# Editing a minibinder against a polyketide cyclase

The starting design was a helical minibinder of 66 residues, which laid its first two helices against a polyketide cyclase from Pseudomonadota.

Target sequence: MEFFSTIQHPHLDIPELKNLLTIDNLPGLCASISSATPDRDNAGNIYCLWGAFSLRRDEIRNGVRYALLDCPHALTWTITADEANEALIVHCTIDKAQPDPEFAESIEIFVSDWSDGMRNVLAGQAGCFAPGVAGSFTQSTGAG

Starting design: MSREERLRALKREIKKLYDEIIKRKSDKMSFSAMLAIHKLYRAAMKSEDEEFLKKVIRIYRGVLNA

Co-folded model of the target and the binder:
């Protein structure tokens, strides 16, 4: 079964996206992930809403793939840039066609937390890359 | 202290308690209970209701002390 969320974002830079999508950064990118500890270049451990898991990270052409190791549902997700549509795509899959409705809800929440987190970080990252913006998170000009 | 600053402080405490619940209690709770804890967290992060945020803190502290 598959779950999707899409963020409209112009000017996605795939190398910068991959550099943002480290295991160490996961808790800042998704509210469903409470903590993450890298173990190797492409592996680590997380605490998330489903519990504790070993995690694998693989770079792919337009983004990153993550897999929960030892997951009975083979939960896997990707964060990818779709440059033609100026979009970031969160795509999550499990091996079961008809999951329990409560578990399916939790995956919808997980994907939504990813898209919310990415939206927030990409908006802040654009500000953080501007010269002289470091440490000025509280200034809100023109926004209500 | 401004209202904005009070809300940020309450949300910071809620995040701290939530992270501790995940780390210490997630393997001891039913899936339904953990999902309810996470839904409450999401609601808290989107709220500007100080009394609601204080209630969430009390609930999470209760979970950690159980």

On binder helix 1, Asp19, Ile22 and Lys23 met the target's strands around Ser34 and Tyr47. On helix 2, Phe31, Ser32, Leu35, His38, Lys39 and Arg42 followed the target's helical stretch from Glu102 to Asp113.

All structures and effects on binding here are computed estimates, plausible but never measured. Each round edited the template, meaning the best design so far.

## Round 1: M29L + V56T

M29L + V56T scored above the starting design and became the template. Neither binder position, 29 in a loop or 56 in helix 3, kept a consistent contact with the target before or after, so the contacts did not explain the gain.

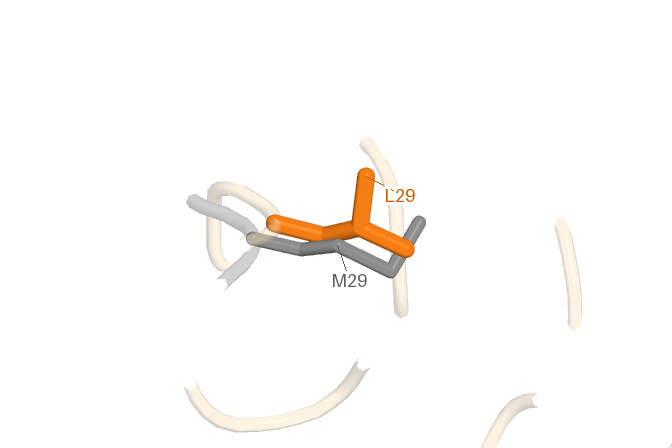
M29L, with the old side chain gray and the new one orange; target residues, blue in other close-ups, are too distant to appear. In every panel, a dashed line is a polar contact in that particular model; the description keeps to bonds found in a majority of the models.

## Round 2: K23I

K23I was predicted to strengthen binding and was carried forward. In helix 1, lysine had rested against target Tyr47; isoleucine kept that contact and added Ser35. Its branched, nonpolar side chain may have fitted these strands better than a flexible, charged one.

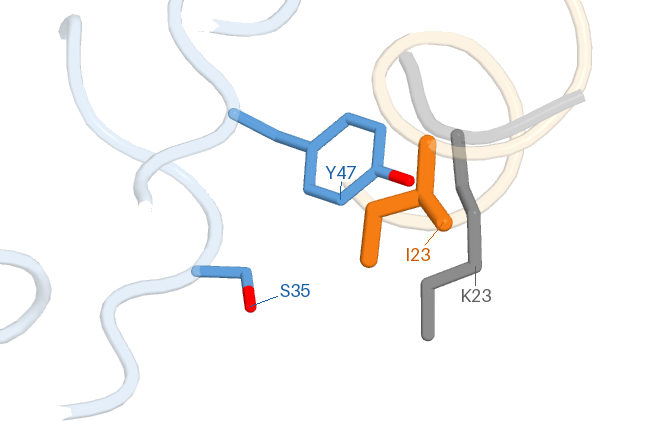
K23I beside target Ser35 and Tyr47.

## Round 3: K39F

K39F ranked far worse than the template. The helix 2 lysine had formed a salt bridge with target Glu105 while lying against Ile109. With phenylalanine, the binder could not be placed reliably, perhaps because the ring offered the acid no partner.

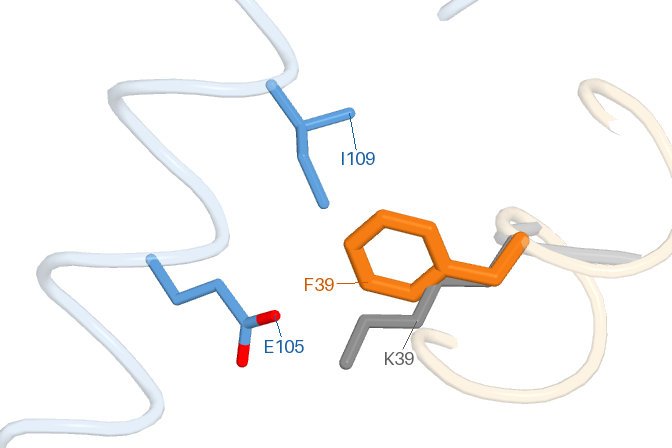
K39F overlaid on the template's pose, with target Glu105 and Ile109.

## Round 4: D19S + I23R + M34V + R42A

Together, D19S + I23R + M34V + R42A scored far below the template, leaving the binding mode uncertain. Binder Asp19 had hydrogen-bonded to target Ser34, Ile23 had covered target Ser35 and Tyr47, and Arg42 had paired with target Asp113. Binder Met34 had only grazed target Leu49. No single edit could be blamed.

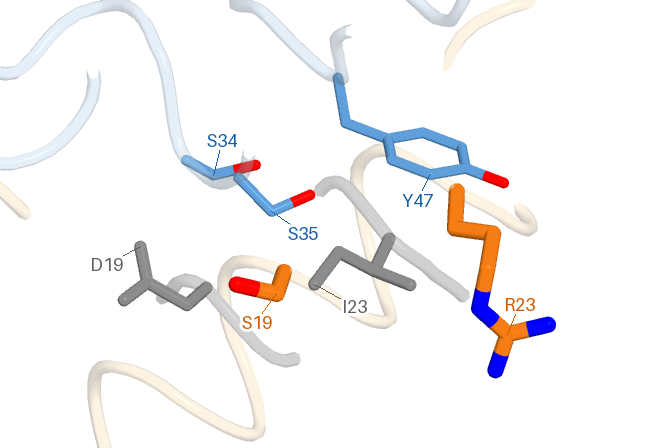
I23R and D19S near target Ser34, Ser35 and Tyr47.

## Round 5: I23W + K39Y

I23W + K39Y was predicted to weaken binding greatly, and no dependable complex emerged. Large aromatics replaced both the isoleucine on the target's strands and the lysine paired with target Glu105. Round 3 suggested that losing the lysine could suffice, leaving tryptophan's effect unknown.

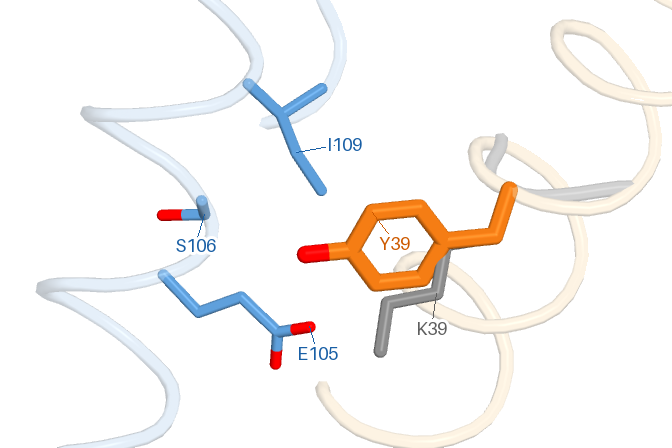
K39Y overlaid on the template's pose, with target Glu105, Ser106 and Ile109.

## Round 6: F31W

With F31W, the design ranked far worse. Phe31, on binder helix 2, had nestled among target Trp50, Glu102, Phe103 and Ser106. Tryptophan preserved aromatic character, yet the binder's placement became uncertain, suggesting that the larger ring did not fit this hollow.

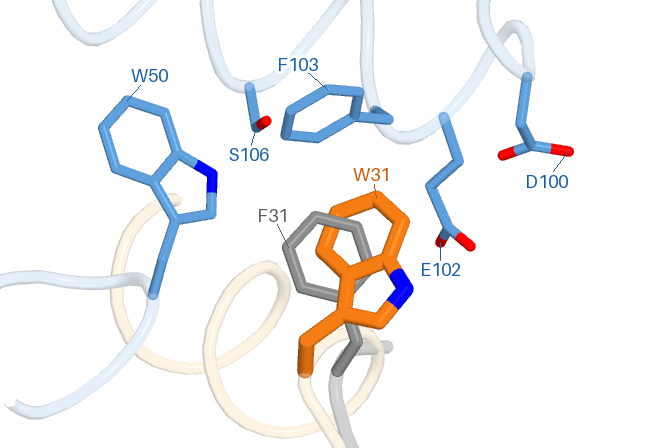
F31W among target Trp50, Asp100, Glu102, Phe103 and Ser106.

## Round 7: R42L

The R42L variant was predicted to bind more weakly. From helix 2, arginine had leaned on target Ile109, hydrogen-bonded to Ser112 and formed a salt bridge with Asp113. Leucine merely touched Asp113. Binder His38 gained contact with target Ala31, apparently too little to offset the lost polar bonds.

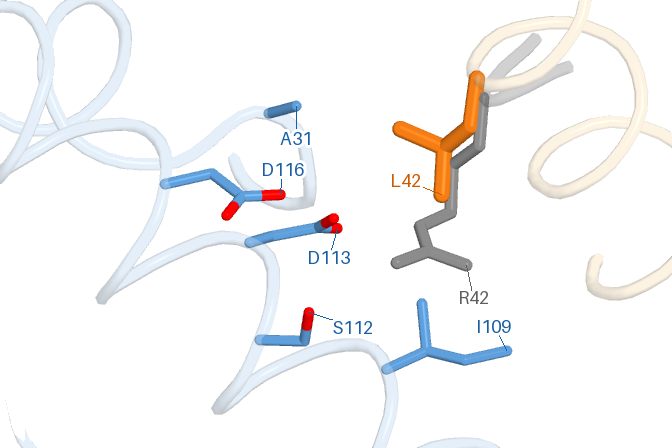
R42L with target Ala31, Ile109, Ser112, Asp113 and Asp116.

## Round 8: R42D

R42D was far inferior by the score and gave no trustworthy arrangement. It put a short, negative side chain where arginine had met target Asp113, probably turning attraction into repulsion.

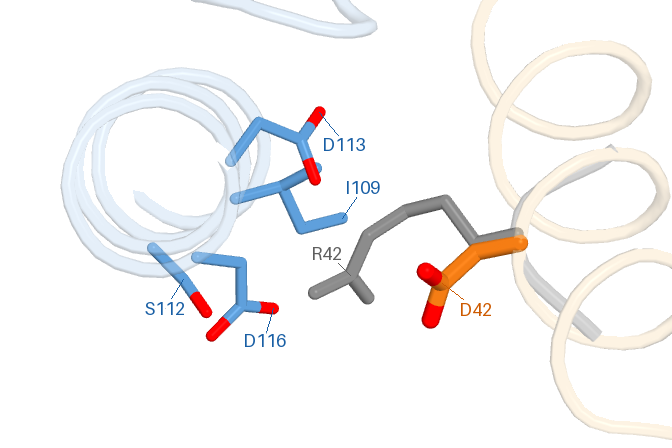
R42D overlaid on the template's pose, with target Ile109, Ser112, Asp113 and Asp116.

## Round 9: K39H

K39H scored far below the template, with the binder's position unresolved. Histidine is shorter than lysine and mostly uncharged at neutral pH, so it likely could not maintain the salt bridge to target Glu105.

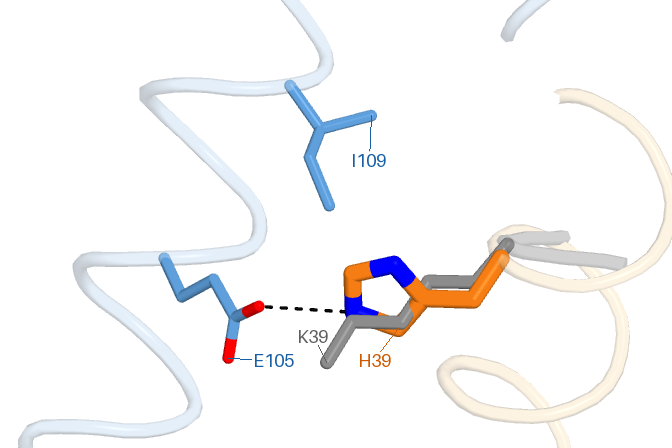
K39H beside target Glu105 and Ile109.

## Round 10: K39M

Much weaker binding was predicted for K39M, which yielded no reliable complex. Methionine resembles lysine in length and flexibility and could in principle still lie against target Ile109. That pointed to the charge pairing with target Glu105 as the missing feature.

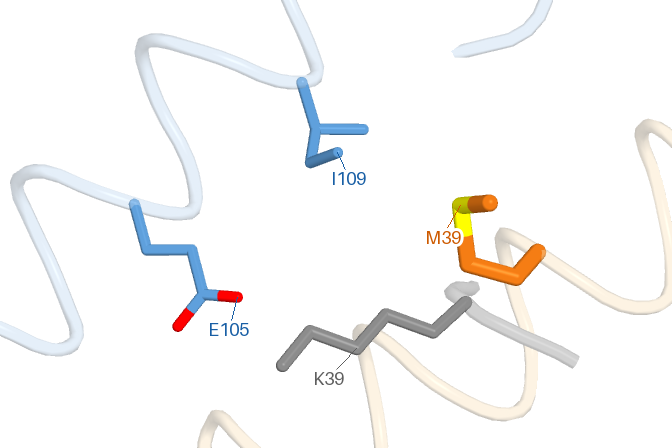
K39M near target Glu105 and Ile109.

## Round 11: I23E

I23E ranked worse than the template. Glutamate still touched target Tyr47 but lost Ser35, and binder Asp19 stopped packing against target Ser34. Like the original lysine, this flexible, charged residue seemed to cover the strands less well than isoleucine.

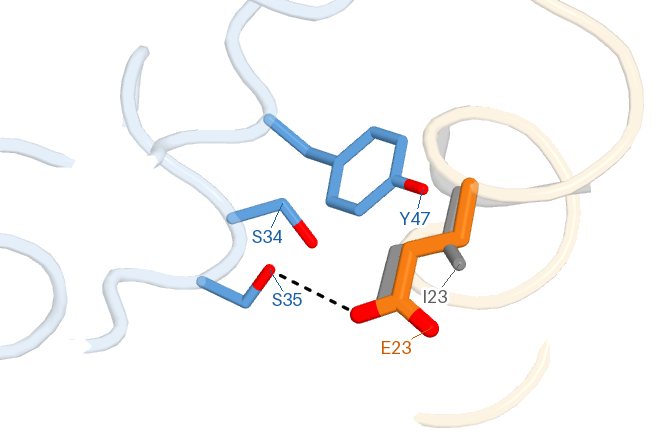
I23E with target Ser34, Ser35 and Tyr47.

## Round 12: R42I

R42I was predicted to weaken binding sharply, and no clear binding mode remained. Isoleucine could not supply arginine's polar bonds to target Ser112 and Asp113, a likely cause. The contacts did not show why it cost more than leucine.

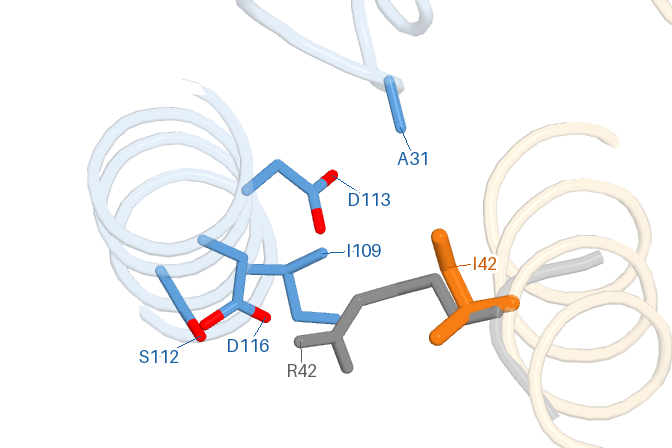
R42I near target Ala31, Ile109, Ser112, Asp113 and Asp116.

## Round 13: D19Q

By the score, D19Q was inferior to the template. The helix 1 aspartate had both hydrogen-bonded to and pressed against target Ser34. Glutamine made a hydrogen bond to that residue's backbone but lost the packing, so the shorter side chain may have fitted more closely.

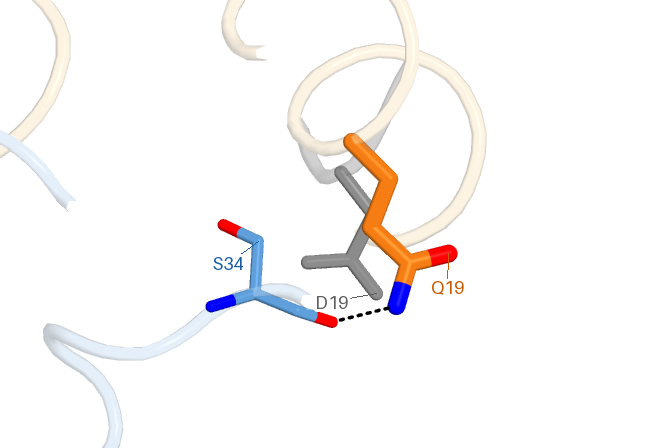
D19Q beside target Ser34.

## Round 14: I22L + K39I

The pair I22L + K39I ranked far worse and could not be positioned with confidence. Binder Ile22 had sat against target Ser34, Tyr47 and Cys48. Leucine's different branching may have mattered, but losing the lysine's bridge to target Glu105 was already a plausible explanation.

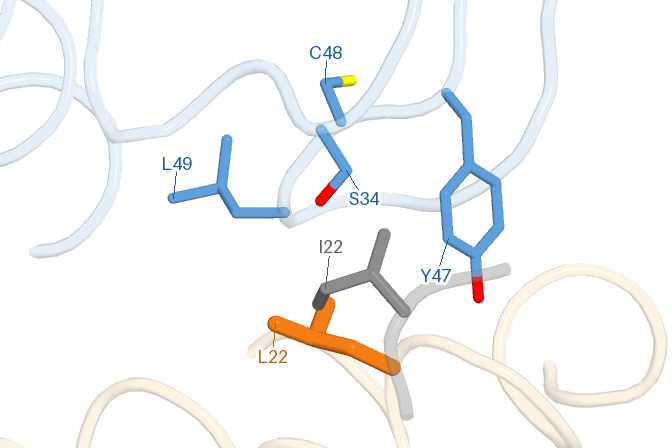
I22L with target Ser34, Tyr47, Cys48 and Leu49.

## Round 15: S26Y

The S26Y variant was predicted to bind more tightly and became the template. In the loop after binder helix 1, serine had only brushed target Gly51. Tyrosine spread across target Tyr47, Gly51 and Ala52, while binder His38 gained contact with target Ala31. The ring probably extended the interface over surface that glycine, lacking a side chain, left open.

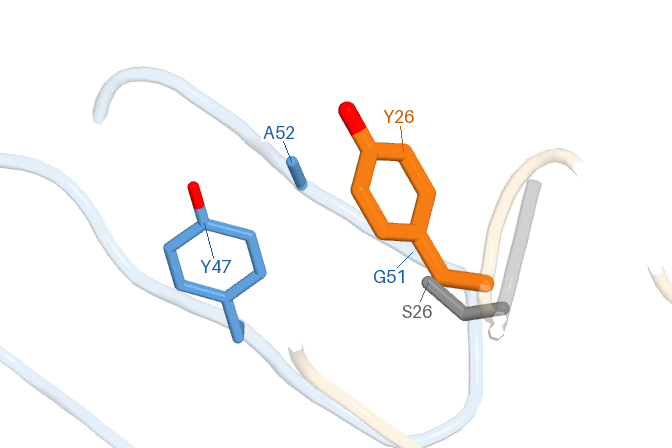
S26Y beside target Tyr47, Gly51 and Ala52.

## Round 16: Y26T + R58A

Y26T + R58A scored below the new template. Threonine reached only target Gly51, and binder Ile23 lost target Ser35, although a salt bridge appeared between binder Lys46 and target Asp116. Position 58, in binder helix 3, had no lasting target contact either way, making the lost ring the likelier, though unisolated, cause.

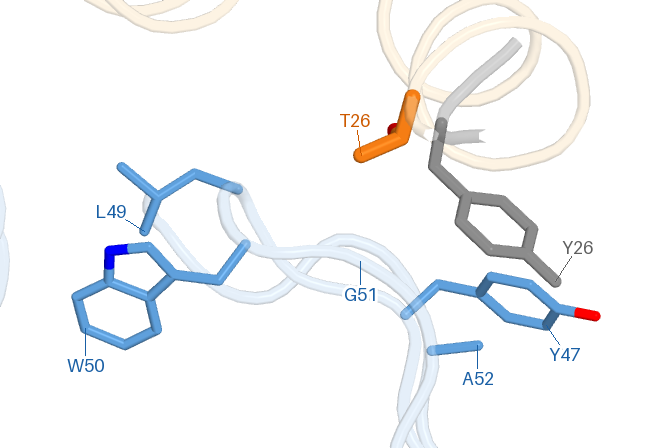
Y26T with target Tyr47, Leu49, Trp50, Gly51 and Ala52.

## Round 17: I22L + F31N

I22L + F31N was far inferior by the score, with no dependable placement. Small, polar asparagine probably could not replace phenylalanine against target Trp50 and Phe103. Because I22L again came with another edit, its share remained unknown.

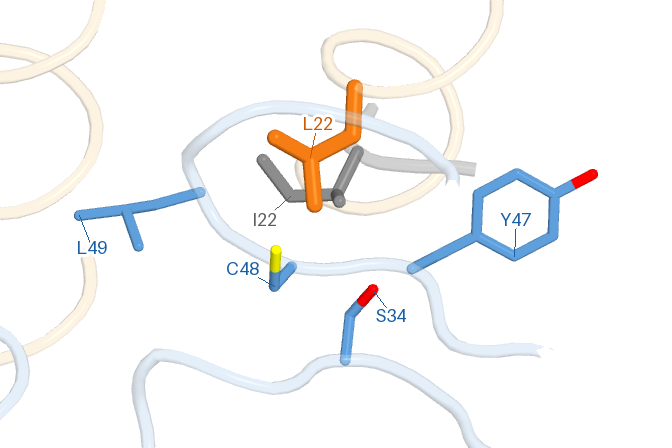
I22L near target Ser34, Tyr47, Cys48 and Leu49.

## Round 18: E4R + Y18H + E20D + E48D

E4R + Y18H + E20D + E48D ranked better, and all four edits were kept. On binder helix 1, Tyr18 had skimmed target Ala31, Ser34 and Leu49; histidine skimmed only Ala31 and Ser34. Binder positions 4 and 20, in the same helix, and 48, in a loop, made no persistent target contact before or after. The contacts left this gain unexplained.

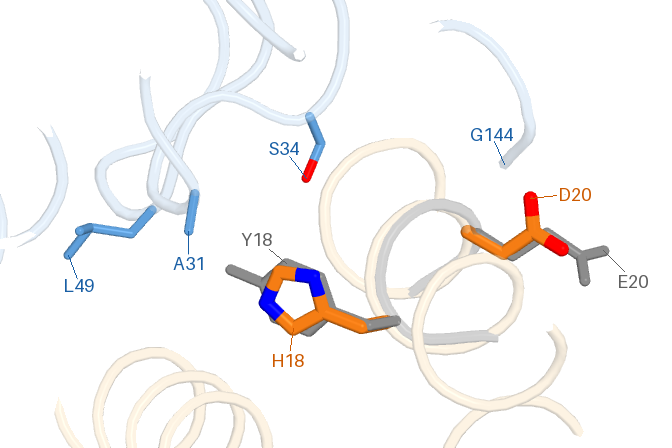
Y18H and E20D with target Ala31, Ser34, Leu49 and Gly144.

## What this target wants from a binder

The best design came from round 18 and carried E4R + Y18H + E20D + K23I + S26Y + M29L + E48D + V56T. It ranked far better than the start, with a confidently predicted interface.

Final design: MSRRERLRALKREIKKLHDDIIIRKYDKLSFSAMLAIHKLYRAAMKSDDEEFLKKTIRIYRGVLNA

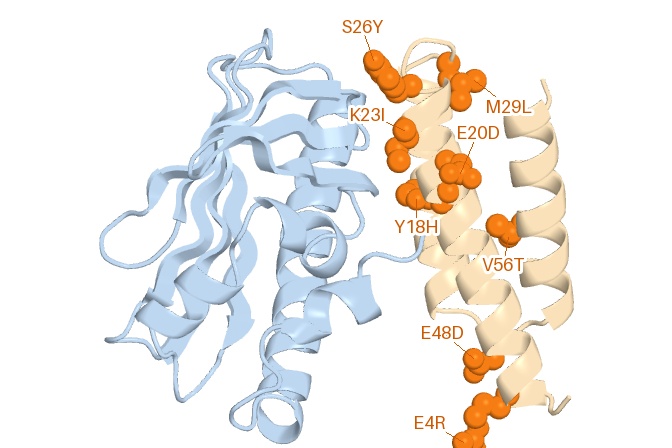
The final complex, with the target pale blue, the binder pale orange and side chains that differ from the start as orange spheres.

On binder helix 2, the predictions favored long, positive side chains facing the target's acids: Lys39 for Glu105 and Arg42 for Asp113. They also favored phenylalanine at binder position 31, beside target Trp50 and Phe103. Binder Ser32 and His38 supplied hydrogen bonds and Leu35 added packing, but these were never varied.

Against the target's strands, the predictions favored a short hydrogen-bonding aspartate at binder position 19, nonpolar isoleucine at 23 alongside the retained Ile22, and a tyrosine ring at 26 over target Gly51. They argued against uncharged residues at 39, nonpolar or acidic ones at 42, a larger ring at 31, lysine or glutamate at 23, glutamine at 19 and small side chains at 26.